Q: What chemical problem does this site on the bacterial cytotoxin pose for a nanobody?

A: It mixes greasy and charged surfaces. A helix displays isoleucines among glutamates and lysines, beside a strand whose backbone offers hydrogen bonds. A binder has to cover the hydrocarbon while accommodating the charges. All structures and outcomes here are computed predictions, not measurements.

Q: The target is: MKIVRTDAFKKDFEKLPKTIQEKFEKKIILFISNIKHPSLRVKKMKGHKNRWEASIDMFYRFTFEIHQDFYLFRRIGPHDDVLKRL

The starting nanobody is: QVQLVESGGGLVQAGGSLKVSCAASGRPLSIFFMAWFRQAPGKEREFVSGINSNGNSDYADSVKGRFTISRDNTKNTVSLQMDSLKPEDTAVYYCAALGLIRGGGGGDVWQLYWGQGTQVTVSS

Predicted complex (target, then binder):
Amino acid sequence: MKIVRTDAFKKDFEKLPKTIQEKFEKKIILFISNIKHPSLRVKKMKGHKNRWEASIDMFYRFTFEIHQDFYLFRRIGPHDDVLKRL
Amino acid sequence: QVQLVESGGGLVQAGGSLKVSCAASGRPLSIFFMAWFRQAPGKEREFVSGINSNGNSDYADSVKGRFTISRDNTKNTVSLQMDSLKPEDTAVYYCAALGLIRGGGGGDVWQLYWGQGTQVTVSS
């Protein structure tokens, strides 16, 4: 299973604190290994066809789509910002 | 393509030390986030330690102060020195490499590579 990033995700990621970027690297390995890992807190976003969120830590999230052969990572950042920008 | 081969696993008594290594071929390790994961029987694979492309390292709370990750870009290896081993450290230890690979047309893809694992057994 591959991971594709949107241009928005790339820009969001570059703005993150370095410590959050490093936490994300650990989370992405867990995500690919087991998307159901409890620490990821994966949730389907209500009211959206194919939008999911996962946790980096208590304050930072990322959103994605699930496709047959890949995940599409859309946004990453503070929880409130990610929910507004989908 | 990247191939990862772990070595150095074995049986050791509690309180002892062991060093596991991961050799990579295909691409330089310096461009990857390199990590060690472990999996005990009946449990999920868990993060142990990682070292990013800048050389900054991180550790799971359960191993801090006992384990040391290092990378040798000349030998294209990453190693995990494990000291003060406990029976709860018994697991298969997996090397992982995460990097951004261009997918053509300017699109980048996160690619994850795993080794086959090396068994570490800590007896009391």

Numbering runs sequentially along each chain, with no antibody scheme, and every edit is to the binder. The starting design is the current lead. Its CDR1 Phe33 lies against the target's Glu25 and Ile29. Does phenylalanine 33 to tyrosine leave predicted affinity intact?

A: Yes, predicted affinity is intact, and the lead stays. Tyr33 meets the same residues, though the binder's Trp114 loses touch with Ile29. The added hydroxyl apparently finds no partner.

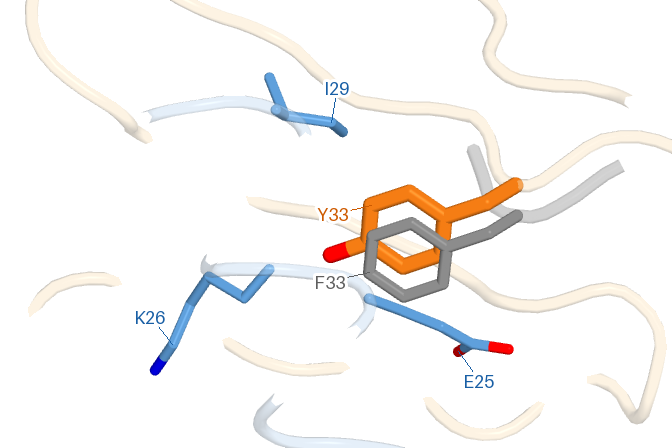
Phenylalanine 33 to tyrosine near the target's Glu25, Lys26 and Ile29, with the old side chain gray, the new one orange and target residues blue. Throughout, dashed lines are the polar contacts of just the one model drawn; only those that persist from model to model count as bonds in the text.

Q: The next mutant combines phenylalanine 33 to tryptophan, aspartate 58 to asparagine and glutamine 111 to isoleucine. CDR2's Asp58 forms a salt bridge with the target's Lys26, and CDR3's Gln111 grazes its Lys2. Is that favourable or unfavourable?

A: Unfavourable, by prediction, with no reliable placement on the target. Tryptophan may crowd the helix, but the edits cannot be separated.

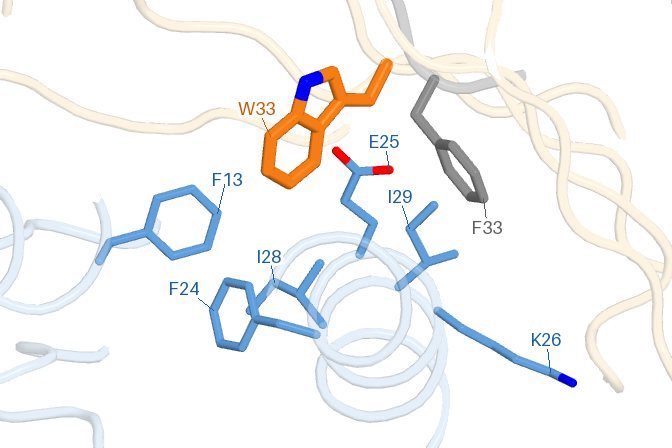
Phenylalanine 33 to tryptophan, with the target's Glu25, Lys26 and Ile29.

Q: CDR3's Leu98 rests on the target's Ile28 and Ile29, while Gly106 has no steady contact. Do phenylalanine 33 to leucine, leucine 98 to phenylalanine and glycine 106 to asparagine together reduce the hold?

A: Yes, the predicted hold is reduced and the pose becomes uncertain. Reshaping two side chains that share Ile29 could spoil their fit, though neither is singled out.

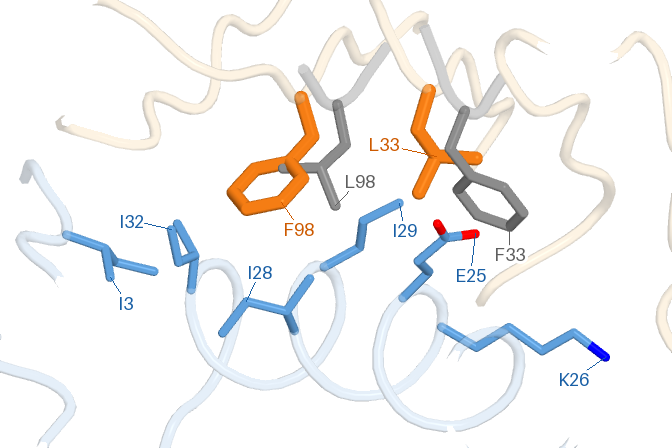
Leucine 98 to phenylalanine and phenylalanine 33 to leucine, with the target's Glu25, Ile28 and Ile29.

Q: CDR2's Asn56 just brushes the target's Glu22. Assume asparagine 56 to tryptophan is introduced. Is binding predicted to drop?

A: No, it is predicted to stay level. Trp56 leans on Glu22, but that contact seems to add little, and the edit is not kept.

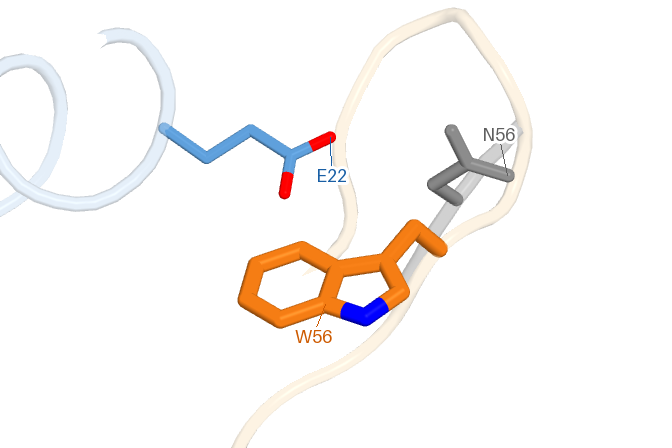
Asparagine 56 to tryptophan, with the target's Glu22.

Q: Does phenylalanine 33 to serine, removing the ring over the target's Glu25 and Ile29, leave binding unchanged?

A: No, predicted binding goes down, and no dependable pose emerges. Serine is probably too small and polar to cover Ile29.

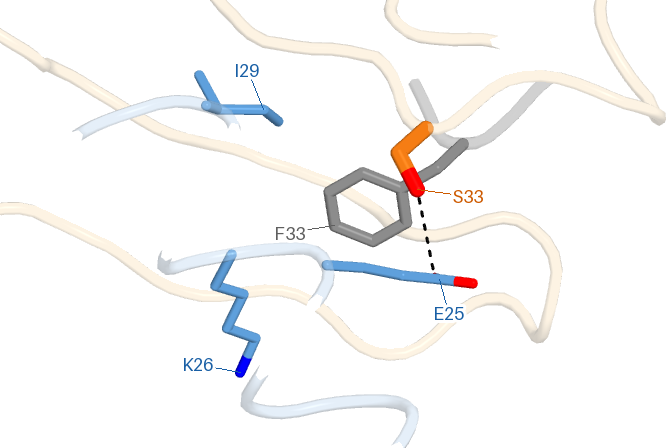
Phenylalanine 33 to serine, with the target's Glu25, Lys26 and Ile29.

Q: At that same contact, does phenylalanine 33 to asparagine leave affinity intact?

A: No, predicted affinity drops, again without a settled pose. An amide is likely a poor substitute for a broad nonpolar face.

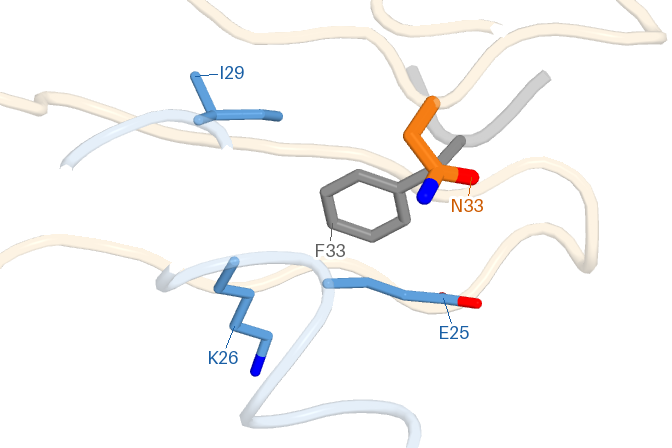
Phenylalanine 33 to asparagine, with the target's Glu25, Lys26 and Ile29.

Q: CDR2's Asn54 skims the target's Lys18. Is asparagine 54 to serine favourable or unfavourable?

A: Neither; it looks neutral in the prediction. Ser54 makes no lasting contact, suggesting the original touch contributes little.

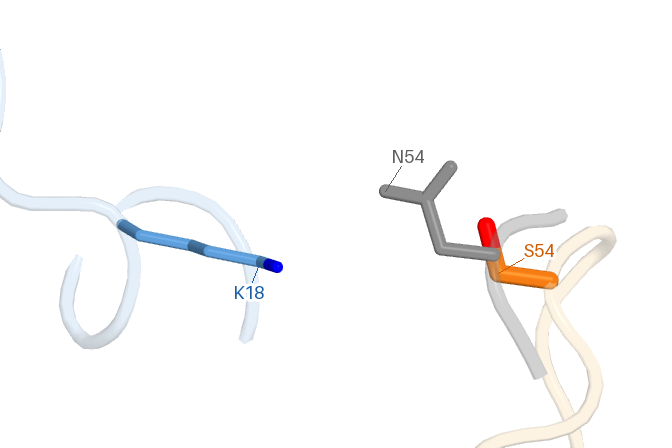
Asparagine 54 to serine, with the target's Lys18.

Q: CDR3's Leu112 sits against the target's Ile29 and Ile32. Does leucine 112 to asparagine loosen the hold?

A: Yes, the modelled hold is reduced, and the binder's position is unclear. Asparagine is similar in size, so its polarity against the isoleucines is the likely problem.

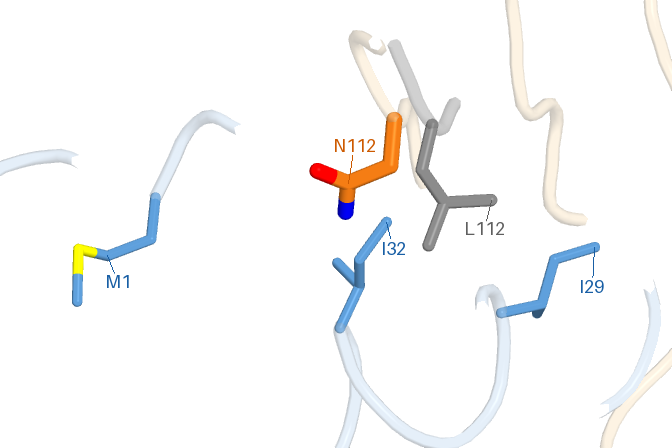
Leucine 112 to asparagine, with the target's Ile29 and Ile32.

Q: Asp58 pairs with the target's Lys26, while in CDR3 Leu100 lies along its Arg5 and Asp108 grazes that arginine. Assume aspartate 58 to arginine, leucine 100 to asparagine and aspartate 108 to asparagine. Is binding predicted to drop?

A: No, it is predicted to stay level, though the pose shifts. Arg58 presses against the like-charged Lys26, Asn100 scarcely reaches Arg5, and the binder's Phe47 and Trp114 lose contact with Lys26 and Ile29, respectively. Asn108 gains a backbone-to-backbone hydrogen bond with Arg5 and a hydrogen bond to the target's Lys10. Gains and losses may cancel, and nothing is carried forward.

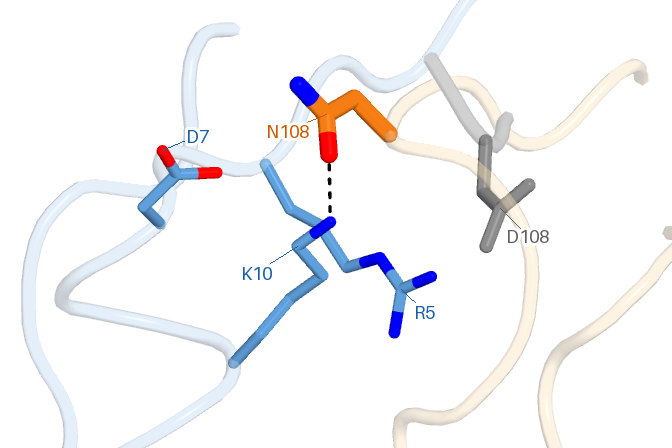
Aspartate 108 to asparagine, with the target's Arg5, Asp7 and Lys10.

Q: Does phenylalanine 33 to histidine, a different ring over the target's Glu25 and Ile29, leave binding unchanged?

A: No, predicted binding goes down, with no trustworthy pose. Histidine's ring is smaller and more polar, so the position seems to need more than aromaticity.

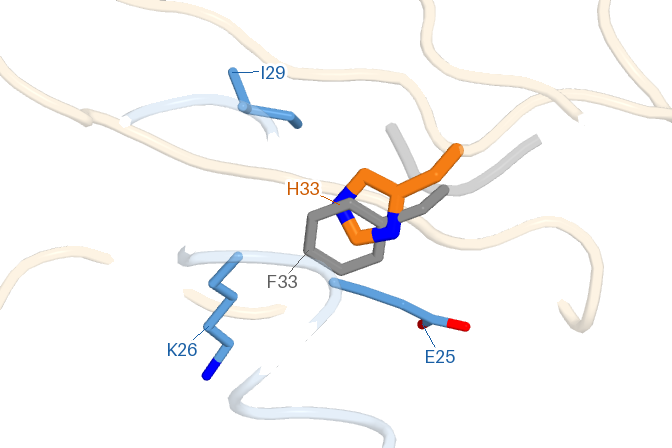
Phenylalanine 33 to histidine, with the target's Glu25, Lys26 and Ile29.

Q: Does leucine 100 to glutamate, at the contact with the target's Arg5, leave affinity intact?

A: Yes, predicted affinity is intact. Glu100 makes no stable contact despite the opposite charge nearby, so the leucine's packing appears dispensable.

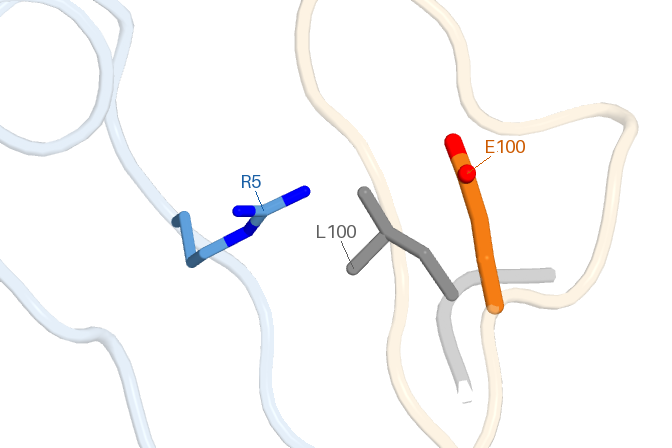
Leucine 100 to glutamate, with the target's Arg5.

Q: Is aspartate 58 to asparagine alone, removing the charge that pairs with the target's Lys26, favourable or unfavourable?

A: Neither; it is predicted to be neutral. Asn58 only brushes the target's Glu22, while the binder's Asp108 gains a salt bridge to Lys10. The original bridge may be weak or compensated for. The current lead is still the starting design.

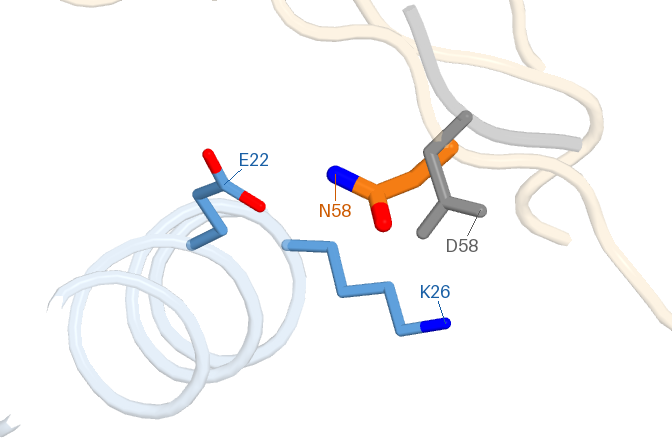
Aspartate 58 to asparagine, with the target's Glu22 and Lys26.

Q: Asn56 grazes the target's Glu22, Leu98 covers its Ile28 and Ile29, and CDR3's Val109 touches its Ile3. Do asparagine 56 to lysine, leucine 98 to tyrosine and valine 109 to glutamate reduce the hold?

A: Yes, the predicted hold is reduced, leaving the arrangement in doubt. A bulky ring or a charge against isoleucines could each be responsible.

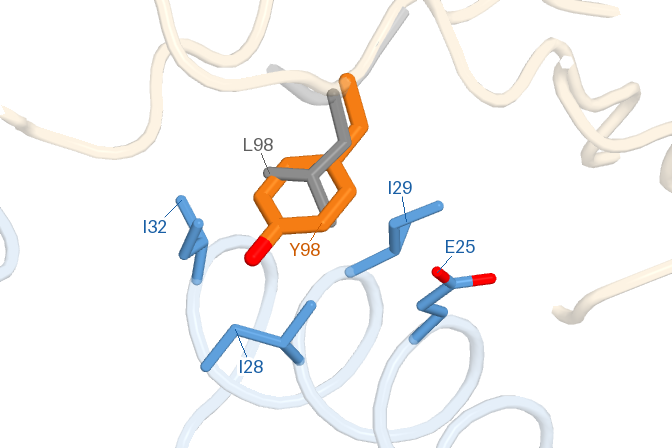
Leucine 98 to tyrosine, with the target's Ile28, Ile29 and Ile32.

Q: CDR3's Trp110 bonds backbone to backbone with the target's Ile3 and nestles against Ile3, Arg5 and Phe24. Assume tryptophan 110 to glutamine, with phenylalanine 33 to asparagine and leucine 112 to tyrosine, both over the target's Ile29. Is binding predicted to drop?

A: Yes, it is predicted to drop, and no clear pose forms. Asn33 is unfavourable alone, so this says little about the other edits.

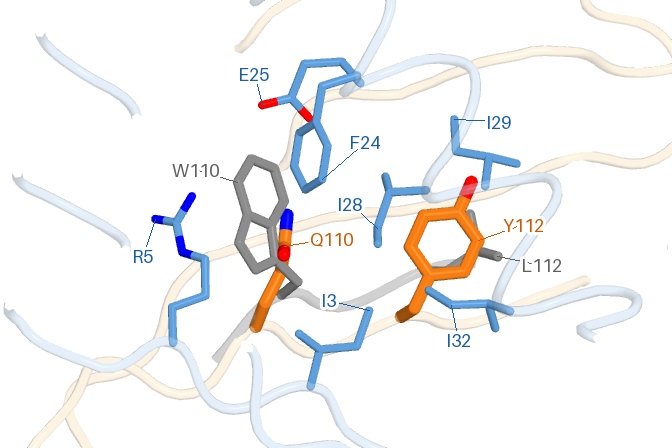
Tryptophan 110 to glutamine and leucine 112 to tyrosine, with the target's Ile3, Phe24, Ile29 and Ile32.

Q: Does tryptophan 110 to lysine, replacing the ring against the target's Ile3, Arg5 and Phe24, leave binding unchanged?

A: No, predicted binding goes down, without a credible placement. Lysine retains the backbone groups, so the lost ring or the positive charge near Arg5 is the probable cause.

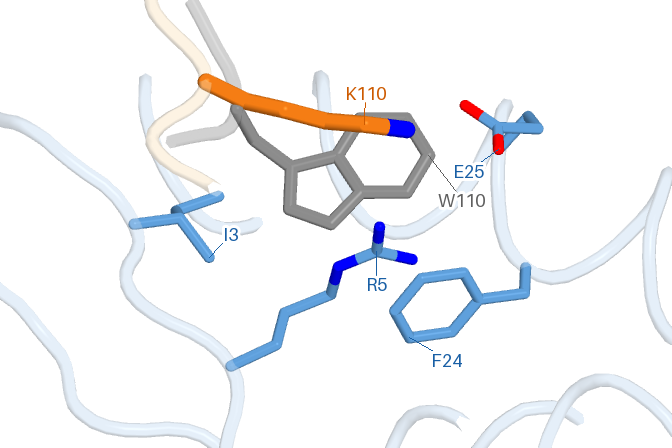
Tryptophan 110 to lysine, with the target's Ile3, Arg5 and Phe24.

Q: Asn56 and Asp58 meet the target's Glu22 and Lys26, and Trp110 meets its strand and Phe24. Do asparagine 56 to serine, aspartate 58 to glutamate and tryptophan 110 to valine leave affinity intact?

A: No, predicted affinity drops and the pose is unresolved. Valine may be too short to reach Phe24, but it is not tested alone.

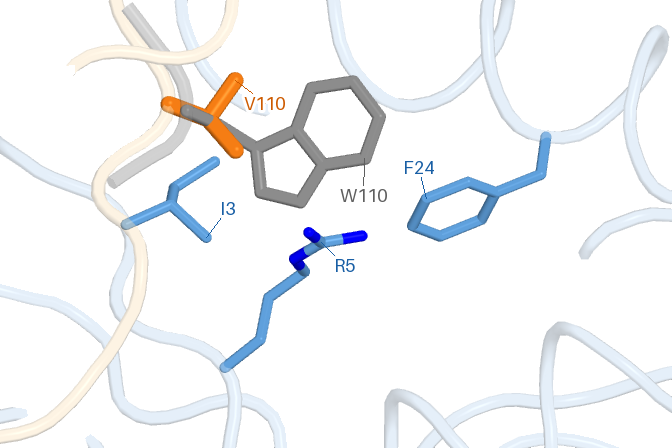
Tryptophan 110 to valine, with the target's Ile3, Arg5 and Phe24.

Q: At those same contacts, are asparagine 56 to tryptophan, aspartate 58 to serine and tryptophan 110 to tyrosine favourable or unfavourable?

A: Favourable, by prediction, and this mutant becomes the current lead. Tyr110 keeps the backbone bond and packing and also reaches the target's Ile28. Trp56 lies across the target's Lys18 and Glu22, while Ser58 only grazes Lys26. The binder's Glu44 loses its hydrogen bond to the target's Asn34. Broader packing may explain the gain, but no single edit earns the credit, and Trp56 alone looks neutral.

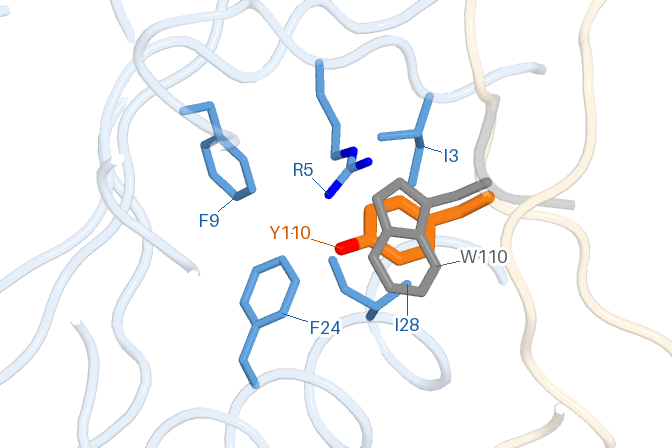
Tryptophan 110 to tyrosine, with the target's Ile3, Arg5, Phe24 and Ile28.

Q: In this lead, Phe33 touches the target's Glu25, Lys26 and Ile29. Does phenylalanine 33 to tyrosine reduce the hold here?

A: No, the predicted hold becomes much firmer, and the edit is kept. Tyr33 retains those contacts, and both packs against and hydrogen-bonds to the target's Glu22. The same edit looks neutral in the starting design, so the intervening edits probably position the hydroxyl to reach its partner.

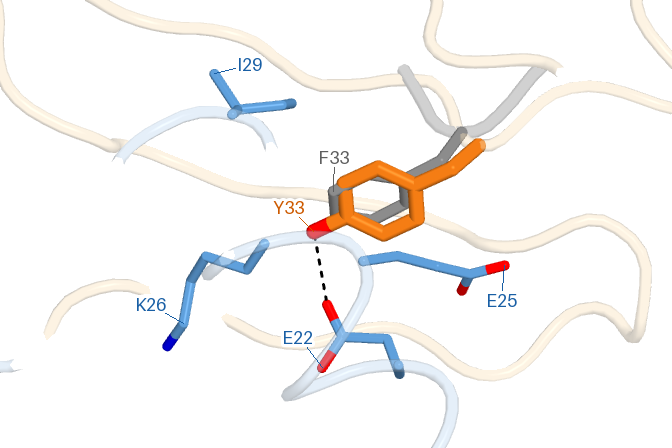
Phenylalanine 33 to tyrosine, with the target's Glu22, Glu25, Lys26 and Ile29.

Q: CDR3's Gly107 hardly contacts the target's Arg5. Assume glycine 107 to leucine is introduced. Is binding predicted to drop?

A: No, it is predicted to rise, and the edit is kept. Leu107 settles on the target's Val4, likely covering hydrocarbon that glycine cannot reach and perhaps steadying a glycine-rich loop.

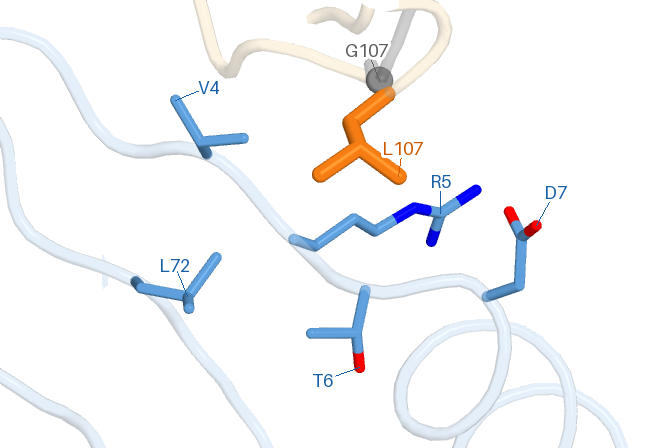
Glycine 107 to leucine, with the target's Val4, Arg5 and Leu72.

Q: Which design is best overall?

A: The one carrying Tyr33, Trp56, Ser58, Leu107 and Tyr110. It has a confidently modelled interface and is predicted to bind far better than the start.

Its sequence is: QVQLVESGGGLVQAGGSLKVSCAASGRPLSIFYMAWFRQAPGKEREFVSGINSNGWSSYADSVKGRFTISRDNTKNTVSLQMDSLKPEDTAVYYCAALGLIRGGGGLDVYQLYWGQGTQVTVSS

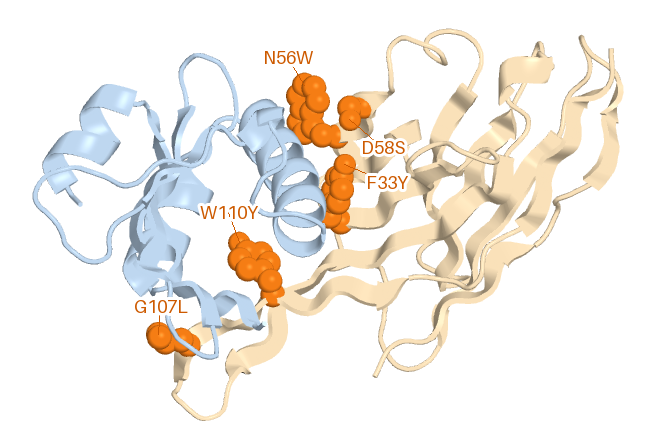
The final complex, with the target pale blue, the binder pale orange and side chains that differ from the start as orange spheres.

Q: What does this target want from a binder?

A: The predictions favour nonpolar cover for the helix's Ile28, Ile29 and Ile32, supplied by the binder's Leu98 and Leu112, framework Phe37 and Trp114, and a six-membered ring at 33. Tyrosine is preferred there when it can reach the target's Glu22, which the binder's Trp56 and Ser58 also contact in the final design.

Along the target's strand, they favour backbone pairing from binder positions 108 and 110, an aromatic side chain at 110 against Ile3 and Phe24, and leucine at 107 against Val4. Binder positions 54, 58 and 100 look tolerant, and the salt bridge to the target's Lys26 appears optional. They disfavour serine, asparagine or histidine at 33, asparagine at 112 and lysine at 110. Aromatics at 98 are suspect too, though they appear only alongside other edits.